Client: The target is alkylhydroperoxidase: MSPNIYKTIVKYDAQIYSETTLNKELIELVKVRISQLNGCAFCIDVHSKHALSLGISERKLLLLNAWKEAPLFTEQEQAALRWAEQVTFIQNLEDKQTQLHELKAHFNDKEIVDLTYLIGLVNVWNRLAISMNYEISR

The starting binder is: SEAEAIAKLRAQAAINLERMIDLAEYLMDNDIVLGDDDDPLLDDFTLQPDMSGMSAKEKEVVISFNNQMHFYQPNYKQIERAFKRLSQ

A model of the two together, with the target as the first chain:
Amino acid sequence: MSPNIYKTIVKYDAQIYSETTLNKELIELVKVRISQLNGCAFCIDVHSKHALSLGISERKLLLLNAWKEAPLFTEQEQAALRWAEQVTFIQNLEDKQTQLHELKAHFNDKEIVDLTYLIGLVNVWNRLAISMNYEISR
Amino acid sequence: SEAEAIAKLRAQAAINLERMIDLAEYLMDNDIVLGDDDDPLLDDFTLQPDMSGMSAKEKEVVISFNNQMHFYQPNYKQIERAFKRLSQ
């Protein structure tokens, strides 16, 4: 086991939460969406429960897979979800300047960096859970 | 003030996080594998304040931190279980 690596990744994750001005409901929506994109059952289960605990409705979570069509997501949430998909599928990202400009309409520079680090970290957690066969309890 | 209350909650959260990390480090260093019935350990490290009278922002800090703790400890247990499977 690598206790120093576990300690480091947990503190990194916790530091984002302690210093960011990103809306916490938005963060959980982004986490659920990335987990859907990667097919991480453990992560979808955990982050969906967390989203519910923050007051996000079940209907909003069910429609998250179709966020582009659903009228339940604010413009800020849509920008974050779009960025989450683009960074998750980084090999398909084109015209970074235009995408970052769109983010500036909804987020300050620190929040854009925080969001990007958050997206990267969620992908790390998803890859660990999938590759190491994390189990879902009943 | 609300800002002072949030600062106190965050200070206690940092203490509880360090305590949880210290426990995980001890378990790893001693090759101790926790069972599925160790869920009460999560409550040892969550924030458990009297929520009556808290603002929405204060409640969000508590709920958000407790969600983080409920994510970190199961991740530790799952990695530990995976390592145990590979050692067999």

Consultant: Every structure and binding effect here is a computational judgment from a modelled interface, not a measurement.

Client: Does Tyr76→Ala + Glu80→Met give the binder better affinity than it starts with?

Consultant: Yes, far better predicted affinity. Ala76 rests against target Tyr6, as the tyrosine does. Met80 lacks the glutamate's contact with target Met1, and binder Ile79 leaves target Tyr134. Perhaps the small alanine relieves crowding, but neither change is tested alone. This variant becomes the template, the design that further changes build on.

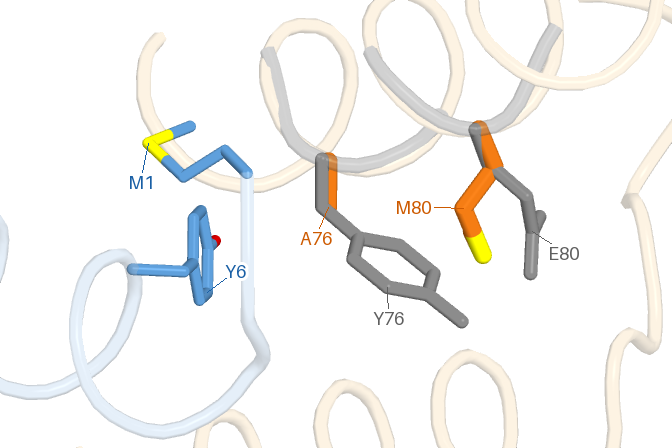
Tyr76→Ala + Glu80→Met beside target Met1 and Tyr6, with old side chains gray, new ones orange and target residues blue. Dashes in these pictures mark polar contacts in a single prediction; the text goes by what most predictions agree on, which may be fewer bonds.

Client: How do you rate Ile21→Met + Ile79→Gln for binding?

Consultant: Neutral, the prediction suggests. Methionine covers the same target Lys7, Val10 and Lys11 as isoleucine. Gln79 keeps target Met1 but loses Met132, while binder Glu25 gains a salt bridge to target Lys7. The template stays.

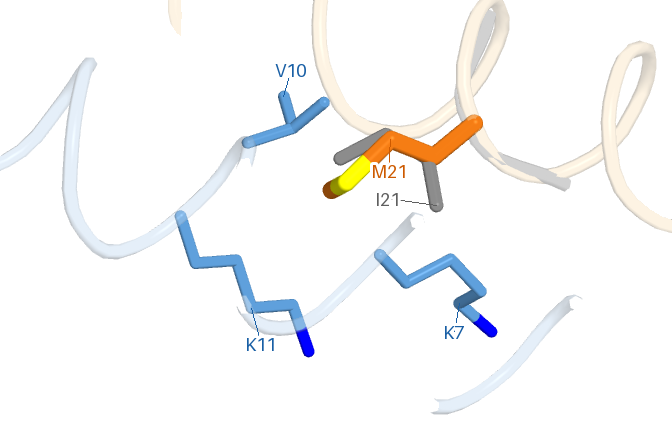
Ile21→Met beside target Lys7, Val10 and Lys11.

Client: How would binding shift with Ile21→Leu?

Consultant: It is predicted to strengthen. Leucine keeps target Lys7, Val10 and Lys11 and also reaches Tyr6. Binder Glu25 pairs with target Lys7, and binder Ile79 regains target Tyr134. Leucine branches farther from the backbone than isoleucine, and that shape may fit this patch better. The change joins the template.

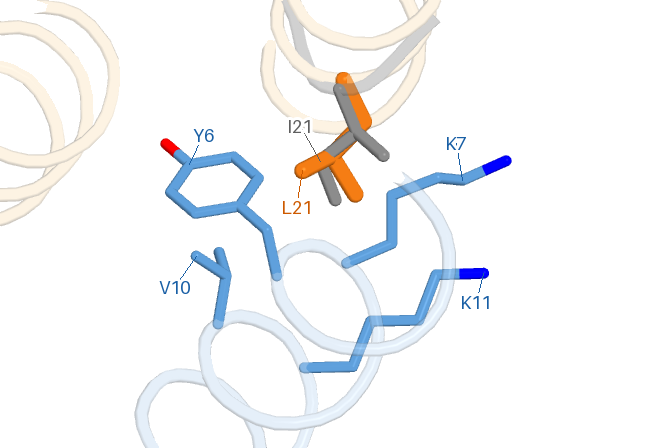
Ile21→Leu beside target Tyr6, Lys7, Val10 and Lys11.

Client: I'm curious whether Ser64→Val + Pro74→Met holds the target more firmly than the template does.

Consultant: Yes, more firmly, as modelled. Serine only grazes target Lys24 and Leu54, whereas valine settles against Tyr17 and Lys24, plausibly burying more nonpolar surface. Met74 touches target Phe42 as proline does, but may suit the helix better. Binder His70 gains packing and a hydrogen bond with target His50, although binder Ile79 leaves target Met1 and Met132. Both changes carry forward, their shares unknown.

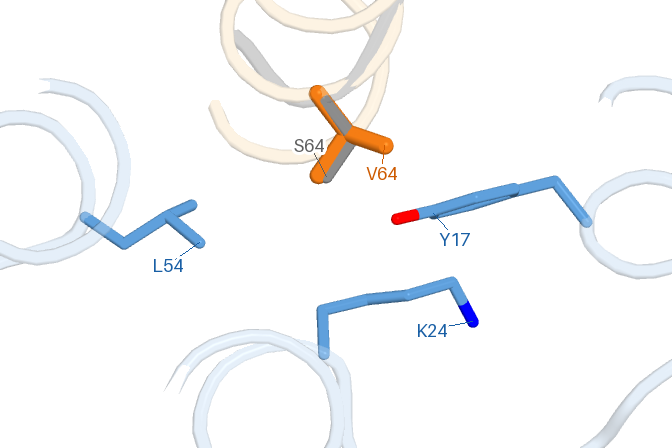
Ser64→Val beside target Tyr17, Lys24 and Leu54.

Client: Good or bad for binding: Met20→Phe + Gln73→Tyr + Asn75→Val?

Consultant: Good, by prediction. Phe20 lies against target Tyr6, which methionine only brushes, while position 73 stays marginal. Val75 gives up asparagine's hydrogen bond to target Tyr134, keeps Trp125 and adds Tyr6 and Phe42. Among other shifts, binder Arg81 gains a salt bridge to target Glu135, and binder Leu21 leaves target Tyr6. Better packing among the aromatic rings may explain the gain. All three enter the template.

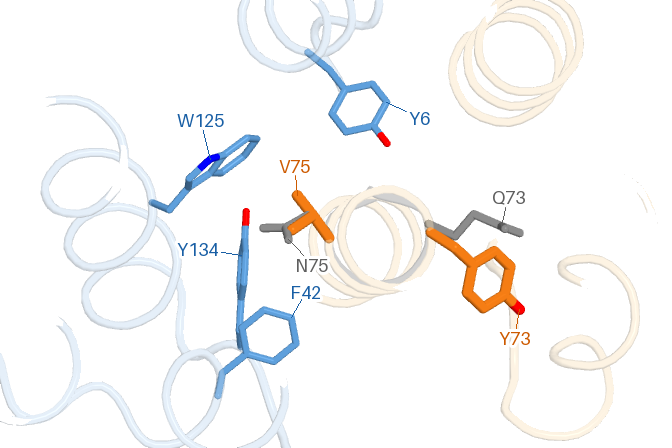
Asn75→Val + Gln73→Tyr with target Tyr6, Phe42, Trp125 and Tyr134.

Client: What is the net effect of Gly35→Asp + Gln68→Arg?

Consultant: No net effect on binding is expected. Loop position 35 has no lasting target contact either way. Arg68 keeps glutamine's contact with target Tyr17 and adds Ala14, but binder Tyr72 loses its hydrogen bond to that alanine's backbone, possibly an even trade. Neither is kept.

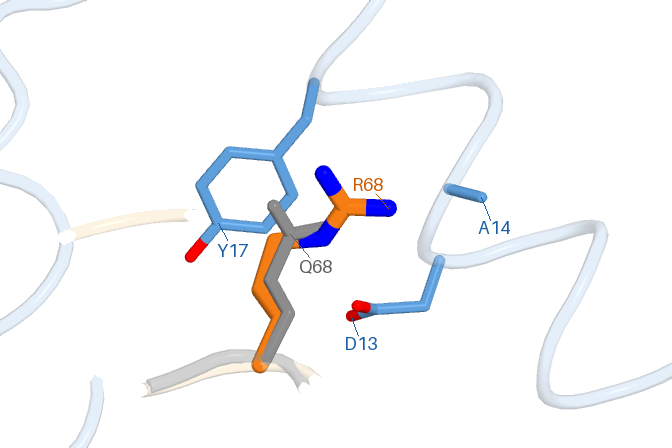
Gln68→Arg beside target Asp13, Ala14 and Tyr17.

Client: Does Leu21→Tyr + Tyr72→Phe give better affinity than the template?

Consultant: No, about equal predicted affinity. Tyr21 covers the same target residues as leucine. Phe72, lacking the hydroxyl, loses hydrogen bonds to target Asp13 and Ala14 but lies against both. The salt bridge from binder Glu18 to target Lys11 also goes, while binder Met28 and Asp31 gain hydrogen bonds to target Met1, perhaps compensating. The template stands.

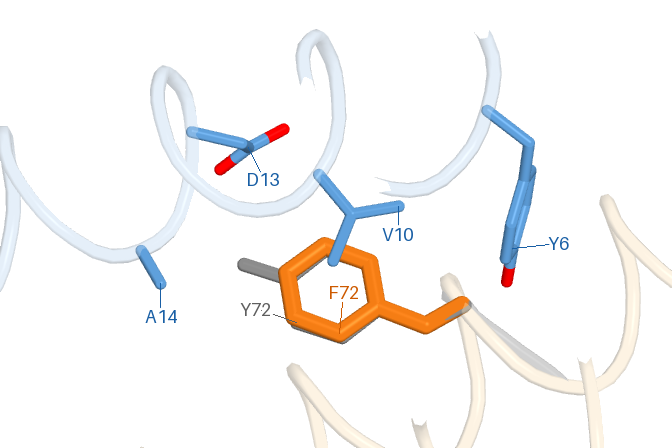
Tyr72→Phe beside target Tyr6, Val10, Asp13 and Ala14.

Client: Rate Tyr72→Gln + Arg81→His for binding.

Consultant: Most likely neutral, as computed. Gln72 preserves the hydrogen bond to target Asp13 and the contact with Val10, loses the bond to Ala14, and reaches Trp125. His81 drops arginine's salt bridge to target Glu135, which suggests that bridge is dispensable. Neither is adopted.

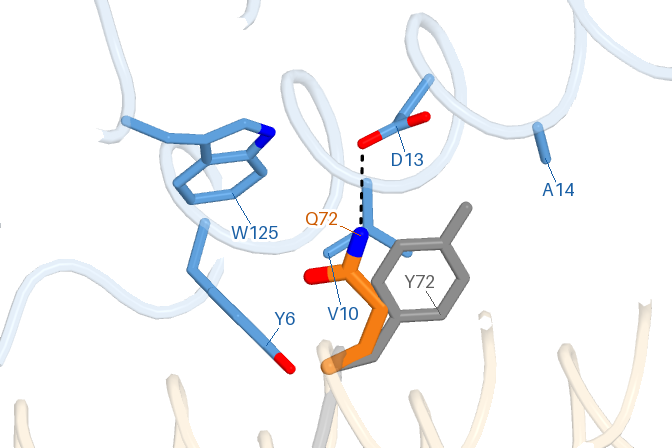
Tyr72→Gln with target Val10, Asp13, Ala14 and Trp125.

Client: How would binding shift with Tyr72→Phe + Gln78→Met + Ala82→Asp?

Consultant: It is predicted to weaken, so the template stays. Phe72 loses the hydrogen bonds to target Asp13 and Ala14, and Met78 loses glutamine's bond to the backbone of target Glu135. Asp82 puts a charge where alanine meets the nonpolar target Met132. That mismatch is a plausible cause, though it is not isolated.

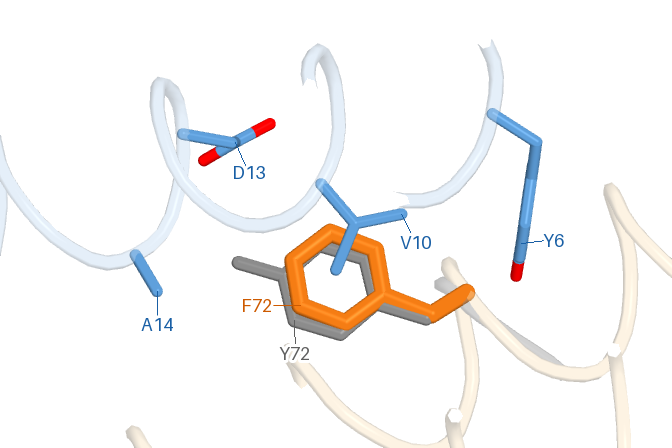
Tyr72→Phe with target Tyr6, Val10, Asp13 and Ala14.

Client: I wonder whether Gln78→Gly leaves the target bound more firmly.

Consultant: No, just as firmly in the prediction. Glycine gives up target Phe42 and Glu135 and only skims Tyr134, while binder Met74 picks up target Val46. Losing glutamine's hydrogen bond therefore seems unlikely to explain the previous variant by itself. The template keeps Gln78.

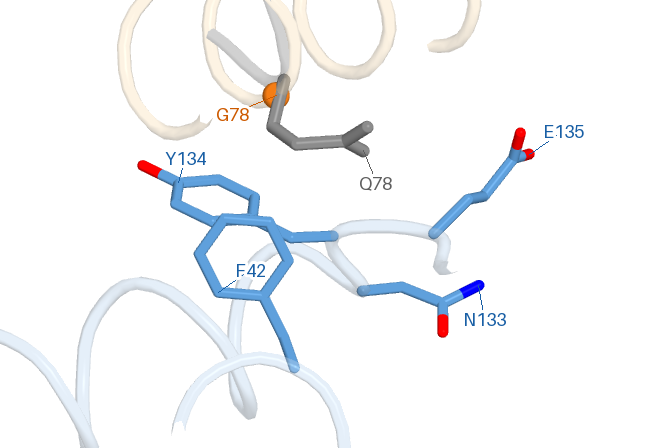
Gln78→Gly beside target Phe42, Tyr134 and Glu135.

Client: Good or bad for binding: Val33→Glu + Met74→Glu?

Consultant: Neither, as modelled. Loop position 33 loses a faint touch on target Met1, which binder Asp31 now contacts. Glu74 still leans on target Phe42, so methionine itself appears unnecessary there. Neither carries forward.

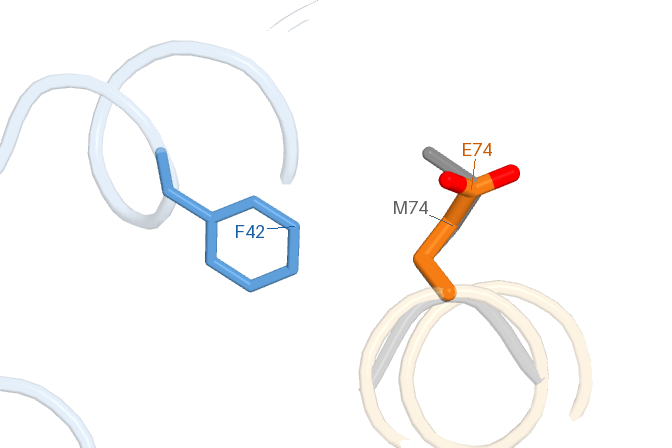
Met74→Glu beside target Phe42.

Client: What is the net effect of Phe20→Tyr + Ala24→Thr + Glu25→Ile?

Consultant: None on computed binding. Positions 20 and 24 stay against target Tyr6, with Tyr20 adding a hydrogen bond to it. Ile25 keeps target Pro3 and Lys7 but cannot form glutamate's salt bridge, and binder His70 leaves target Val46. Gains and losses may cancel, and the template is unchanged.

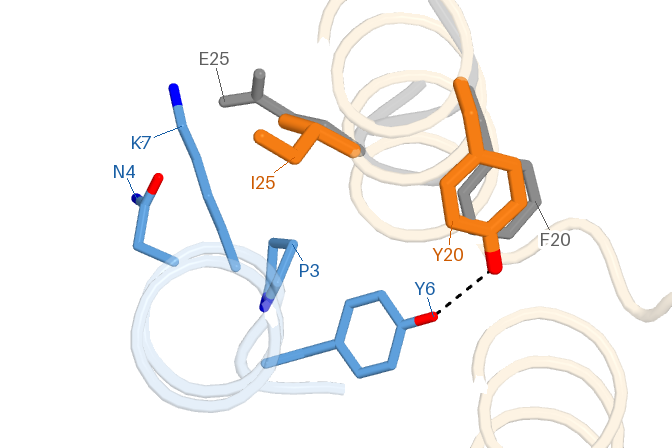
Glu25→Ile + Phe20→Tyr beside target Pro3, Tyr6 and Lys7.

Client: Does Asp29→Glu + Gly35→Asp improve affinity over the template?

Consultant: No, predicted affinity is about equal. Either acid at 29 only grazes target Pro3, and position 35 still has no stable partner. Both are left out.

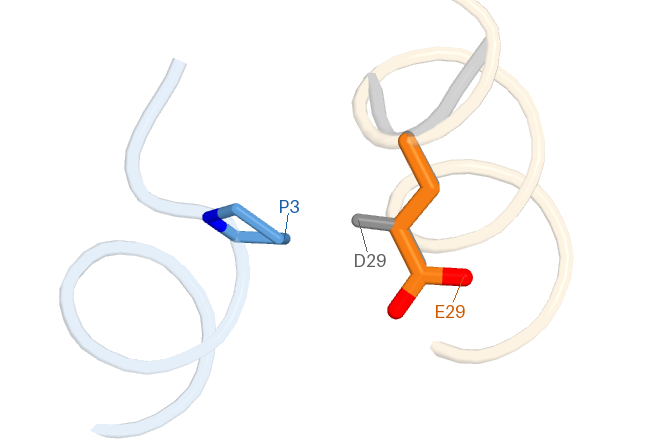
Asp29→Glu near target Pro3.

Client: How do you rate Val75→Thr + Phe83→His?

Consultant: Neutral for expected binding. Threonine, similar in shape to valine, keeps target Phe42 and Trp125, adds Tyr134, and swaps packing against Tyr6 for a hydrogen bond. Binder Phe20 slips off that tyrosine, while His83 meets target Met1 as phenylalanine does. The template stays.

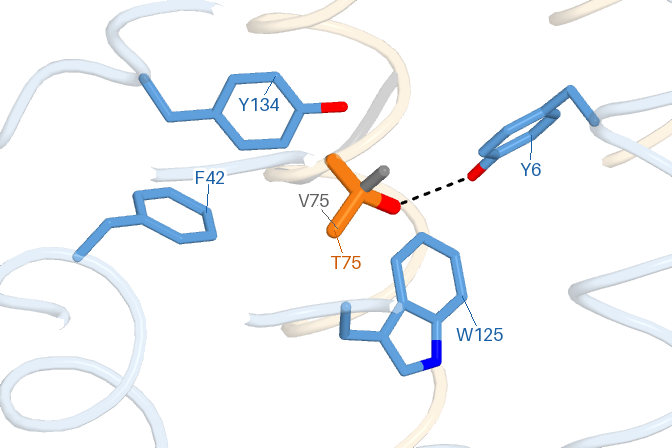
Val75→Thr among target Tyr6, Phe42, Trp125 and Tyr134.

Client: How would binding shift if the binder took on Ala14→Glu + Gln78→Asn?

Consultant: It is not expected to shift. Binder position 14 has no lasting target contact with either side chain. The shorter Asn78 loses target Phe42 but retains Tyr134 and the hydrogen bond to the Glu135 backbone, again suggesting a tolerant position. Neither is kept.

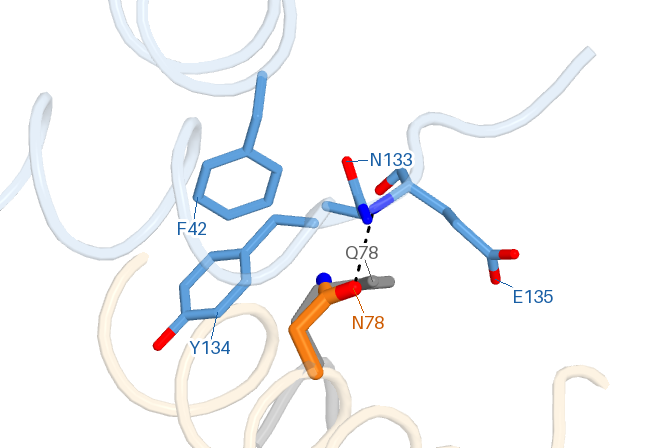
Gln78→Asn beside target Phe42, Tyr134 and Glu135.

Client: I'm curious whether Asp29→Leu + Gln68→Arg holds the target more firmly.

Consultant: No, just as firmly, by prediction. Leu29 rests on target Pro3, which aspartate hardly reaches. Arg68 again adds target Ala14, while binder Tyr72 loses its hydrogen bond there. The extra packing brings no evident benefit, so the template stands.

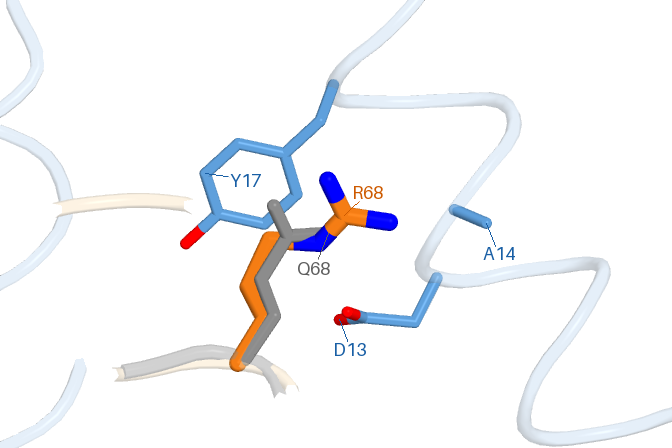
Gln68→Arg with target Asp13, Ala14 and Tyr17.

Client: Good or bad for binding: Phe71→Gly?

Consultant: Neither, as computed. The ring lies against target Val46, His47 and Trp125, whereas glycine only brushes Val46 and His50. The contacts do not explain why losing so much packing is tolerated. Phe71 stays.

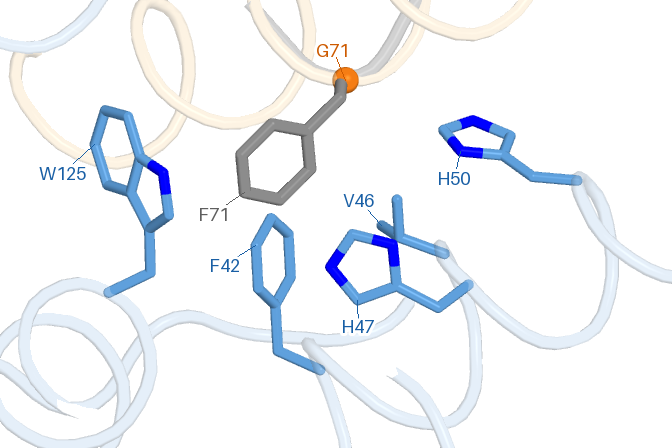
Phe71→Gly with target Val46, His47, His50 and Trp125.

Client: Which design ranks best overall?

Consultant: The template carrying Met20→Phe + Ile21→Leu + Ser64→Val + Gln73→Tyr + Pro74→Met + Asn75→Val + Tyr76→Ala + Glu80→Met, predicted to bind far better than the start: SEAEAIAKLRAQAAINLERFLDLAEYLMDNDIVLGDDDDPLLDDFTLQPDMSGMSAKEKEVVIVFNNQMHFYYMVAKQIMRAFKRLSQ

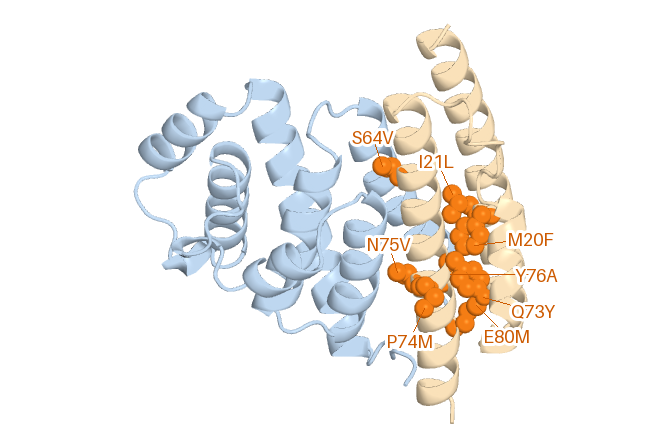
The final complex, with the target pale blue, the binder pale orange and side chains that differ from the start as orange spheres.

Client: What does this target want from a binder?

Consultant: The predictions favor well-fitted nonpolar side chains along the binder's first and third helices. The clearest case is leucine at 21, against target Lys7, Val10 and Lys11. From grouped changes, they favor small Ala76 and aromatic Phe20 around target Tyr6, Val64 against target Tyr17 and Lys24, and a compact branched residue at 75 by target Phe42 and Trp125. Methionine at 80 and replacing proline at 74 also accompany gains.

Modelled hydrogen bonds link binder Asn67 and His70 to target His50, and binder Tyr72 to target Asp13, where glutamine can also serve. Binder positions 71 and 78 tolerate glycine despite their contacts, and the changes tried at 29, 33 and 35 offer no predicted gain. The predictions caution against bulk at 76 and a negative charge at 82 beside target Met132, though both lessons are inferred from combined changes.